# Antibody substitutions against a Halobellus output domain

The target is a halobacterial output domain-containing protein from Halobellus, possibly just one domain of it: MEYSPRPETVSGAVVSAVADAEDVSPLELTPLASVLDPDALDALFASDSMAIEEVRFDYEGYTVVIDDNRDVTLLE

The starting antibody Fv is: VH: QVQLVQSGAEVKKPGSSVKVSCKASGGTFSNHFVSWVRQAPGQGLEWMGGILPNVGFTNYAQKFQGRVTITADESSAYMELSSLRSEDTAVYYCATWYVFDYDAAFTYWGQGTLVTVSS VL: DIQMTQSPSTLSASVGDRVTITCRASQNVNSDLAWYQQKPGKAPNLLIYKASTLHTGVPSRFSGSGSGTEFTLTISSLQPDDLATYYCQQYYRRYTFGQGTKVEVK

The two are predicted to dock like this:
């Protein structure tokens, strides 16, 4: 098993969760970058020092919710 | 280096609203978390809320929830405070940090905007 | 909300003195603590972030230490230019400032 000092990004987790829910490849989704800046989203969550209870946005027909534990939940 | 320039002093009546602006000179706010911090005369600093424009994320201090609205465009951020009272008399600062520095301390500060609420 | 309490509220010292300001958090904030200097009529300036990292351009006589709930700002040799009010600020959960410490030069 390969070790990585940088675990999966929040933006990658969002795309993966939606791709799984839609039962498609991530390449078939609308790019997340068309909704928000995924690098800025990742940077926000990379610092545990942000006072973030959650971030919400619409993507692929879901309301995506990311909490302060970086858990991704999809709501319809 | 971003330089923050705020709008001029305001005198307001109780019950009205004020909208203070903060402009990024020579840059944009797209990768900055932009906060508003106020300071009543002779008192300390109080965080009101902030916005990360290119994620569409806003966060408000509970004390100001429902009275403050923070918005932004390409190079400017705005704080609107409604239902003004005399205790809202304060200097209002914009303060920012660059998200790719990965540290949320306020690196950049505007010069402050005095808002006076009096009859 | 995480409350931040500074001590002392006012401090008077001579040029060359070692000055220590403390800041206590009501709960653990890890090392997510900043120190700011504010001179009369001016916006605050960042001195220290992550409890102990000196911001670019800040004189080396300033230092910070601590983690968890207790933090210290130290000025190793007070200068006349250090007349200011100093604020600690946690940024572990939202943002909360201490009430400030006014430093006066004798």
């Amino acid at each position: 098993m390969e070790y990585s000092p940088r675990p999966e990004t929040v933006s990658g987790a969002v795309v993966s969760a939606v791709a799984d829910a839609e039962d498609v490849s991530p390449l078939e989704l609308t790019p997340l970058a068309s909704v928000l800046d995924p690098d800025a989203l990742d940077a926000l969550f990379a610092s545990d020092s942000m006072a973030i209870e959650e971030v919400r946005f619409d993507y692929e027909g879901y309301t995506v919710v990311i909490d302060d534990n970086r858990d991704v939940t999809l709501l319809e | 280096q971003v330089q923050l320039v705020q709008s001029g002093a305001e005198v307001k009546k109780p019950g009205s609203s004020v909208k203070v602006s903060c402009k990024a000179s020579g840059g944009t706010f797209s990768n900055h978390f932009v906060s508003w911090v106020r300071q009543a005369p002779g008192q300390g600093l109080e965080w009101m809320g902030g916005i990360l424009p290119n994620v569409g994320f806003t966060n408000y201090a509970q004390k100001f929830q429902g009275r403050v609205t923070i918005t932004a465009d390409e190079s400017s951020a705005y704080m609107e405070l409604s239902s003004l009272r005399s205790e809202d008399t304060a200097v209002y600062y914009c303060a920012t940090w660059y998200v790719f520095d990965y540290d949320a301390a306020f690196t950049y500060w505007g010069q402050g905007t005095l808002v006076t609420v009096s009859s | 909300d995480i409350q931040m309490t500074q001590s002392p509220s006012t401090l008077s010292a001579s040029v060359g003195d070692r000055v220590t300001i403390t800041c206590r958090a009501s709960q653990n904030v890890n090392s997510d603590l900043a120190w700011y200097q504010q001179k009369p009529g001016k916006a605050p300036n960042l001195l220290i972030y992550k409890a102990s990292t000196l911001h670019t351009g800040v004189p080396s006589r300033f230092s910070g230490s601590g983690s968890g709930t207790e933090f210290t700002l130290t000025i190793s040799s007070l200068q006349p230019d250090d007349l200011a009010t100093y604020y600690c600020q946690q940024y572990y959960r939202r943002y909360t400032f201490g009430q400030g410490t006014k430093v006066e030069v004798k």

The site spans a helical stretch (target D39 to L44), a strand (V55 to F57) and nearby loops, mixing hydrophobic and acidic residues. H: and L: mark the antibody's heavy and light chains, and unprefixed residues belong to the target. Numbering is sequential along each chain.

All structures and effects on binding here are computed, not measured. Each variant is compared with the parent sequence, the best design up to that point.

## H:V55->Y/H:W97->F/L:Y91->L

Q: What comes of changing three residues across CDR-H2, CDR-H3 and CDR-L3?

A: Predicted binding is far weaker. In the parent, H:V55 rests on A40 and L41, H:W97 on M50, and L:Y91 on S49. The variant has no reliable pose, so its contacts cannot explain the loss.

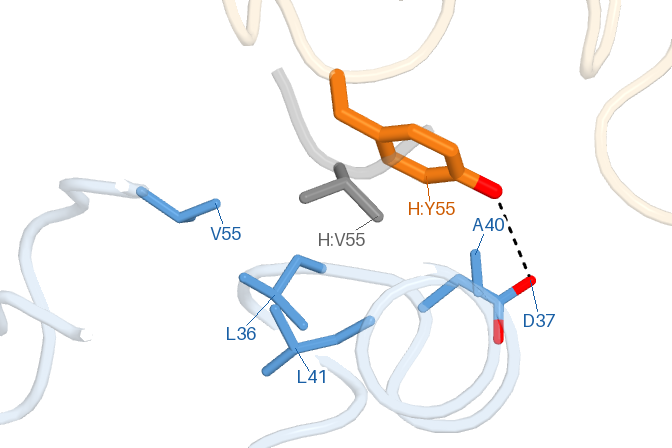
H:V55->Y near target A40 and L41, with the old side chain gray, the new one orange and target residues blue. Here and below, any dashes link polar atoms that lie close in one sampled model; the text counts only contacts that most of the models share.

## H:F33->M/H:F57->M/L:Y91->H

Q: How do two methionines and a histidine compare with three large aromatics?

A: Predicted affinity decreases sharply, again without a dependable pose. H:F33 in CDR-H1 originally lies against M50, and H:F57 in CDR-H2 against I52 and V55. Flexible methionines may replace these rings poorly, but L:Y91 changes too.

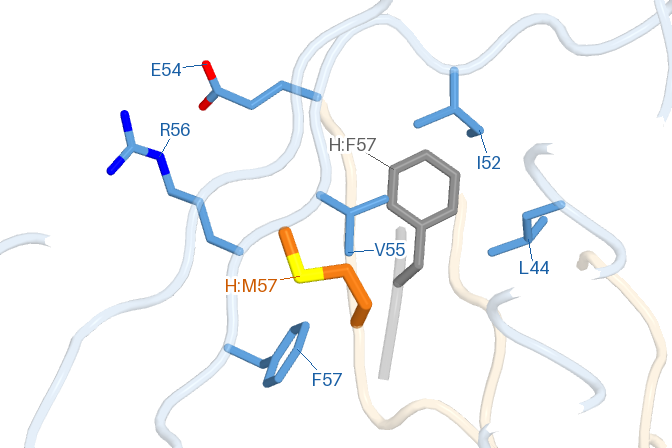
H:F57->M near target I52 and V55.

## H:N54->S/L:N30->K/L:R94->G

Q: What happens when two side chains shrink and CDR-L1 gains a lysine?

A: The variant is predicted to bind more tightly and becomes the parent sequence. H:S54 in CDR-H2 keeps only the backbone hydrogen bond among asparagine's contacts with D37. In CDR-L3, L:G94 trades arginine's salt bridge with E53 for a backbone bond to A51, perhaps because the loop can approach more closely. Neither residue at L:30 makes steady contact.

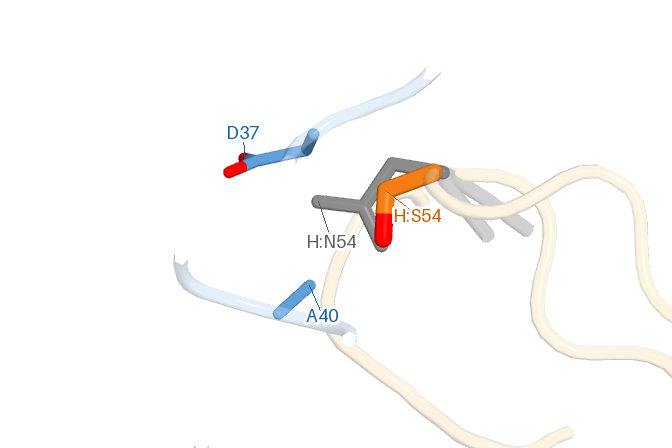
H:N54->S near target D37 and A40.

## H:F33->S/H:S54->T/L:Y91->H

Q: What is the effect of serine, threonine and histidine here?

A: The modelled interaction gets much weaker. H:F33, now against I52 in the parent, gives way to a serine with no steady contact. H:T54 keeps the D37 bond, and L:H91 stays on S49 while adding a backbone bond to A51. Uncovering hydrophobic I52 is a plausible cost.

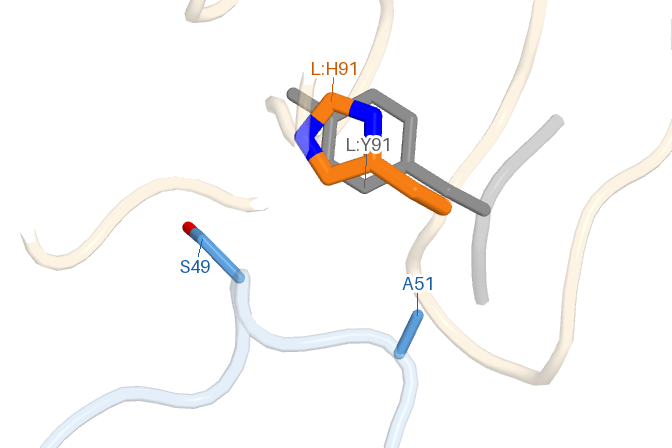
L:Y91->H near target S49 and A51.

## H:V55->Q/L:Y91->I/L:G94->A

Q: How does a polar residue in CDR-H2 fare alongside two aliphatic ones in CDR-L3?

A: This combination is expected to reduce affinity greatly. Glutamine seems ill suited to valine's nonpolar seat on A40 and L41, but with the pose uncertain, that is only an inference.

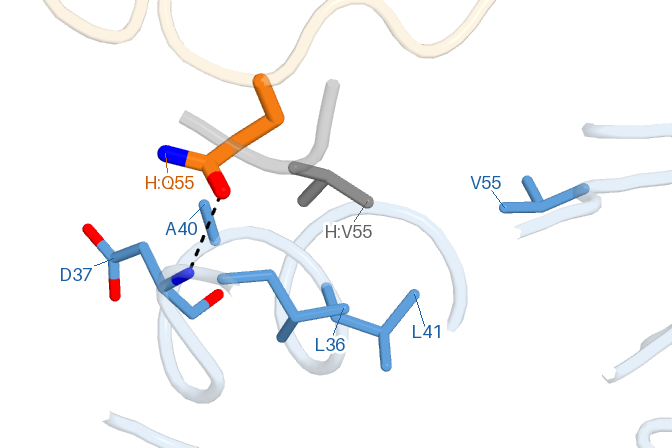
H:V55->Q near target A40 and L41.

## H:V55->F/L:G94->A

Q: What if both residues grow while staying nonpolar?

A: Predicted affinity decreases. H:F55 reaches L36 as well as A40 and L41, H:F57 gains contact with R56, and L:A94 retains the A51 bond. However, H:S54 loses its backbone bond to D37, suggesting that extra bulk shifts CDR-H2.

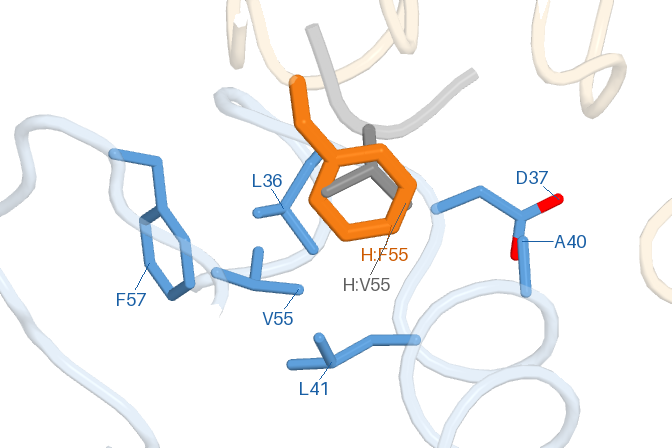
H:V55->F near target L36, A40 and L41.

## H:F33->Y/H:F57->T/L:L33->V

Q: What do two added hydroxyls and a shorter CDR-L1 side chain do?

A: Predicted binding is stronger, and all three substitutions carry forward. H:Y33 keeps a ring on I52. H:T57 leaves I52 but stays on V55 and hydrogen bonds to the R56 backbone, while H:N59 gains a bond to the E54 backbone. These bonds along the strand may outweigh lost packing, including H:A104 on M50. L:V33, like the leucine, makes no steady contact.

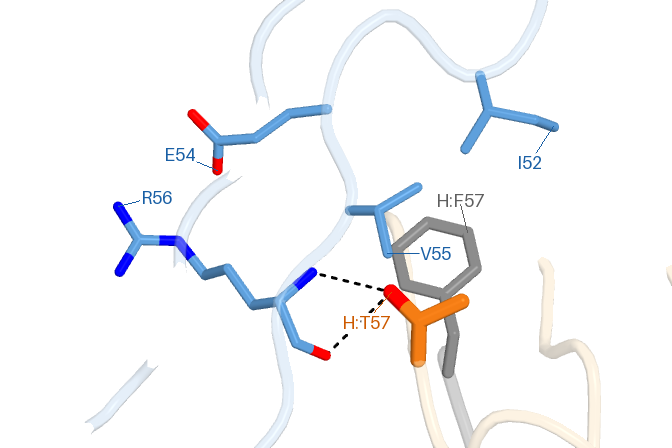
H:F57->T near target I52, V55 and R56.

## H:G56->V/H:F100->L/L:D32->N

Q: How does the Fv respond to two branched side chains and one less charge?

A: It is predicted to bind more weakly. H:F100 in CDR-H3 covers D39, A40 and A43, whereas leucine only grazes D39 and A43, probably a poorer fit to the helix. H:V56, like glycine, makes only glancing contact. In CDR-L1, L:N32 exchanges aspartate's S49 contacts for a bond to the D48 backbone.

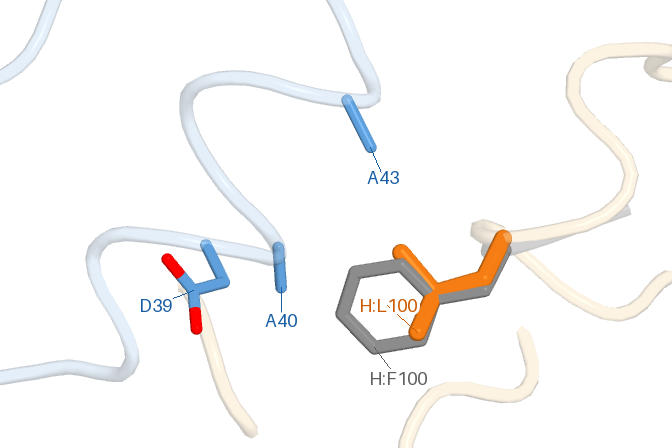
H:F100->L near target D39, A40 and A43.

## H:N59->I/L:Y91->I/L:Y92->S

Q: What follows from replacing a CDR-H2 amide and two CDR-L3 tyrosines?

A: Predicted affinity falls steeply. H:I59 lies against I52 and E54, but its side chain cannot reproduce asparagine's bond to the E54 backbone. L:S92 loses tyrosine's packing on S49, and L:91 touches only lightly before and after. Either loss could matter.

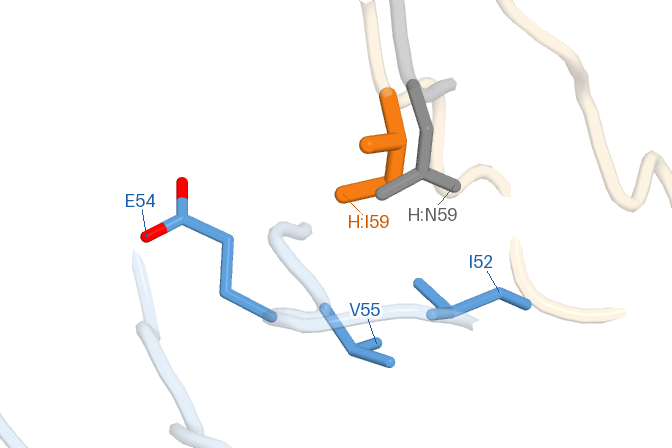
H:N59->I near target I52 and E54.

## H:L52->I/H:F100->L

Q: What happens with two substitutions that both stay hydrophobic?

A: Predicted binding is much weaker. H:I52 in CDR-H2 still meets L44, but H:L100 again only skims the helix. H:N59 loses I52 and its E54 bond, and H:V99 loses A43. Side-chain shape apparently affects how neighbouring residues sit.

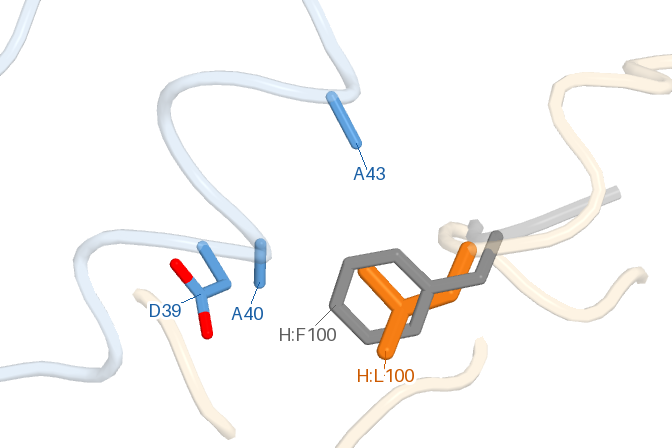
H:F100->L beside target D39, A40 and A43.

## H:F100->Y/L:Y91->T/L:Y92->F

Q: How does reshuffling hydroxyls and rings in the CDR3 loops turn out?

A: The modelled interaction gets weaker. H:Y100 bonds to the D39 and A40 backbones, L:T91 bonds to S49, and L:K50 gains a salt bridge with D48. Against that, H:100 no longer packs on A40, and L:F92 merely brushes S49. Extra polar contacts may not repay looser packing.

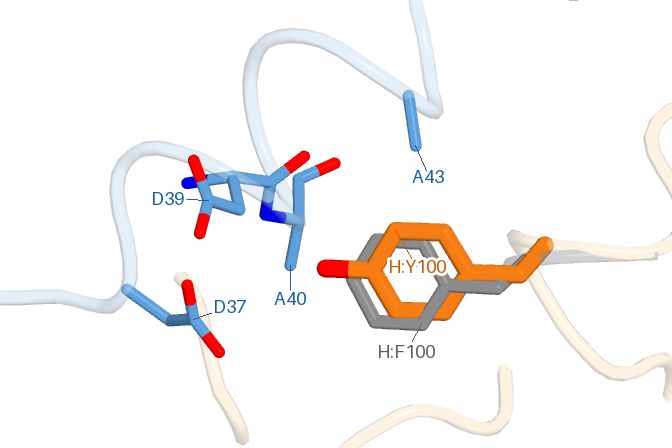
H:F100->Y near target D39, A40 and A43.

## L:D32->N/L:Y95->F

Q: What does removing a charge and a hydroxyl from the light chain do?

A: The pair is expected to enhance affinity and enters the parent sequence. L:N32 stays on S49 without aspartate's hydrogen bond, and L:K50 pairs with D48, perhaps helped by having one less acid nearby. L:F95 in CDR-L3 extends from A51 onto I52, which also gains H:W97 while losing H:N59. Either substitution could drive the gain.

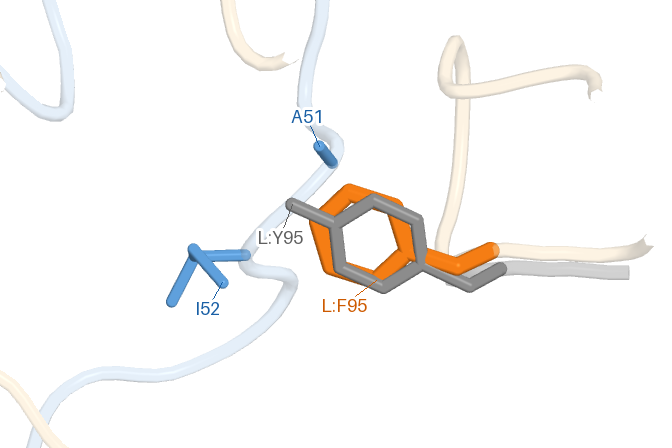
L:Y95->F near target A51 and I52.

## H:S54->D/H:F100->L/L:F95->W

Q: What is the result of an acid, a leucine and a larger ring?

A: Predicted affinity decreases greatly. H:D54 keeps the backbone bond but puts negative charge beside D37, and H:L100 only grazes A43. L:W95 retains A51 and I52. Repulsion and poor helix coverage probably outweigh the new packing by H:L52, H:V55 and H:V99.

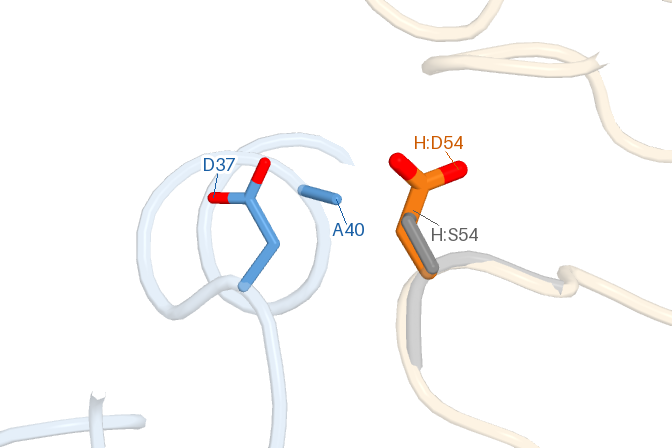
H:S54->D near target D37 and A40.

## H:N31->Y/L:Y91->H

Q: How do tyrosine in CDR-H1 and histidine in CDR-L3 perform together?

A: The variant is predicted to bind more weakly. H:Y31 turns light contact with D37 and A40 into packing and a D37 hydrogen bond, and L:H91 bonds to S49 through its backbone. H:V99 loses A40, but the contacts do not clearly explain the decline.

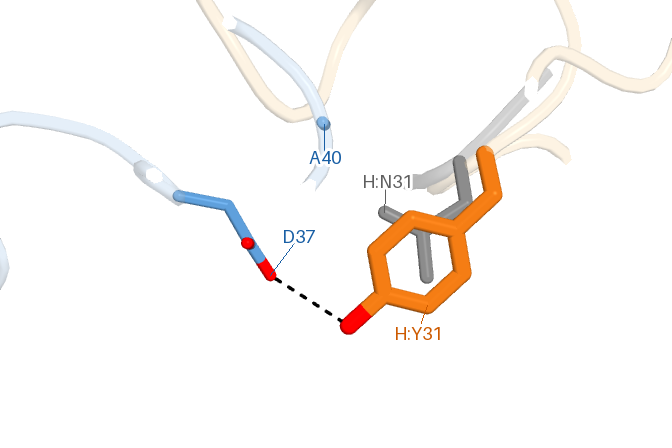
H:N31->Y near target D37 and A40.

## H:T57->V/L:N32->F/L:R93->S

Q: What happens when a hydroxyl, an amide and a positive charge are replaced?

A: The modelled interaction gets far weaker. H:V57 packs on V55 and F57 but lacks threonine's bond to R56. L:F32 lies on D48 and S49, and the L:K50 salt bridge disappears. In CDR-L3, L:S93 swaps arginine's salt bridges with E53 and D68 for a hydrogen bond to E53. Losing charge pairing on this acidic surface is probably costly.

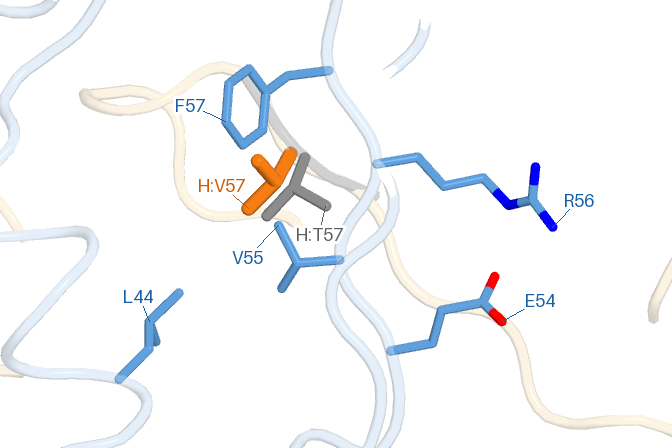
H:T57->V near target V55, R56 and F57.

## H:L52->V/H:V55->A/L:F95->E

Q: What about trimming two CDR-H2 residues and putting an acid in CDR-L3?

A: Predicted binding is far weaker, and no trustworthy pose emerges. Shorter side chains may underfill the space at L44, A40 and L41, while glutamate seems a poor partner for nonpolar A51 and I52.

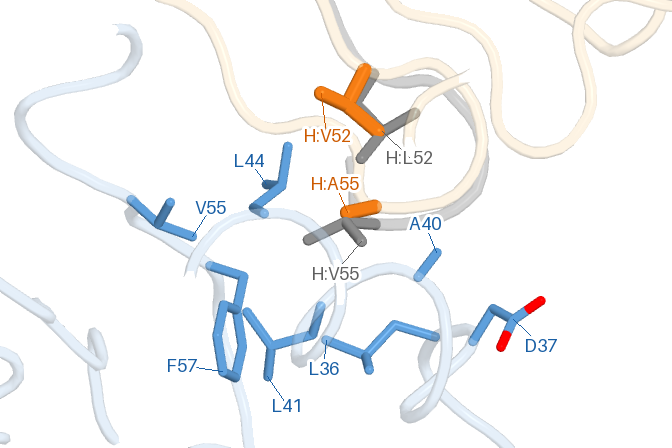
H:V55->A and H:L52->V near target A40, L41 and L44, with the variant laid onto the earlier design's pose.

## H:G56->E/H:W97->V

Q: How does enlarging a CDR-H2 residue while shrinking a CDR-H3 residue play out?

A: This is expected to reduce affinity sharply. H:E56 only brushes V35 and R56, forming no salt bridge. H:V97 loses tryptophan's contact with I52, probably because it is too short to reach.

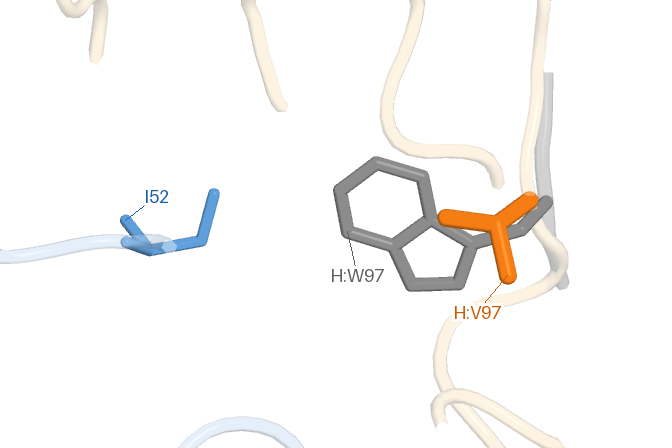
H:W97->V near target I52.

## H:N31->D/H:F100->R/L:Y91->M

Q: What do two new charges and a methionine bring?

A: Predicted affinity decreases. H:R100 forms a salt bridge with D37 and stays on D39, but gives up A40 and A43. H:D31 places like charge near D37, and L:M91 remains peripheral. The salt bridge and small gains elsewhere apparently fail to offset these costs.

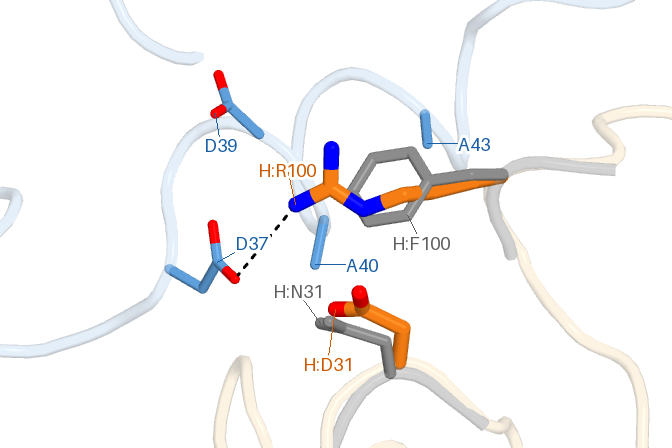
H:F100->R and H:N31->D near target D37, D39, A40 and A43.

## The resulting Fv and its target

The best design carries H:F33->Y/H:N54->S/H:F57->T/L:N30->K/L:D32->N/L:L33->V/L:R94->G/L:Y95->F. It has a confidently modelled interface and is predicted to bind far more tightly than the start.

Its sequence is: VH: QVQLVQSGAEVKKPGSSVKVSCKASGGTFSNHYVSWVRQAPGQGLEWMGGILPSVGTTNYAQKFQGRVTITADESSAYMELSSLRSEDTAVYYCATWYVFDYDAAFTYWGQGTLVTVSS VL: DIQMTQSPSTLSASVGDRVTITCRASQNVKSNVAWYQQKPGKAPNLLIYKASTLHTGVPSRFSGSGSGTEFTLTISSLQPDDLATYYCQQYYRGFTFGQGTKVEVK

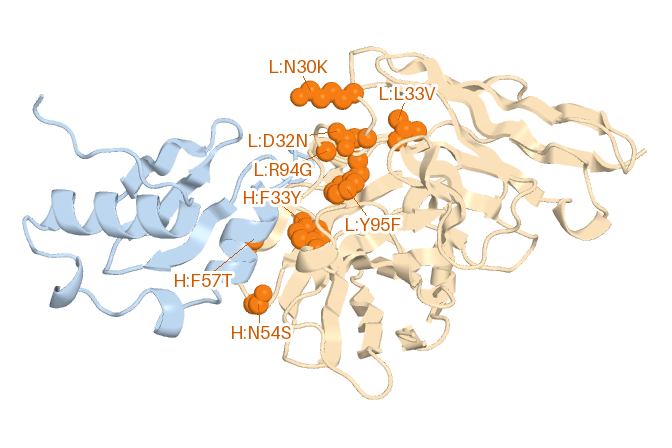
The final complex, with the target pale blue, the binder pale orange and side chains that differ from the start as orange spheres.

Because substitutions come in groups, preferences at single positions remain inferences. The predictions favor aromatic rings around target I52, from H:Y33, H:W97 and L:F95. On the helix, they favor phenylalanine at H:100 and fitted aliphatic side chains at H:L52 and H:V55, with H:V99 and H:Y102 also packing there.

The favored designs hydrogen bond to the target backbone through small H:S54 and L:G94, polar H:T57 and H:N59, and the backbone of L:Y92, whose ring rests on S49. Positive L:R93 meets E53 and D68, while L:K50 meets D48 with neutral L:N32 nearby.

The predictions argue against acids near D37, trimming the rings around I52, leucine at H:100, and trading close packing or backbone bonds for extra contacts elsewhere. Every variant replacing L:Y91 also has weaker predicted binding, so tyrosine is the cautious choice there despite its light contact.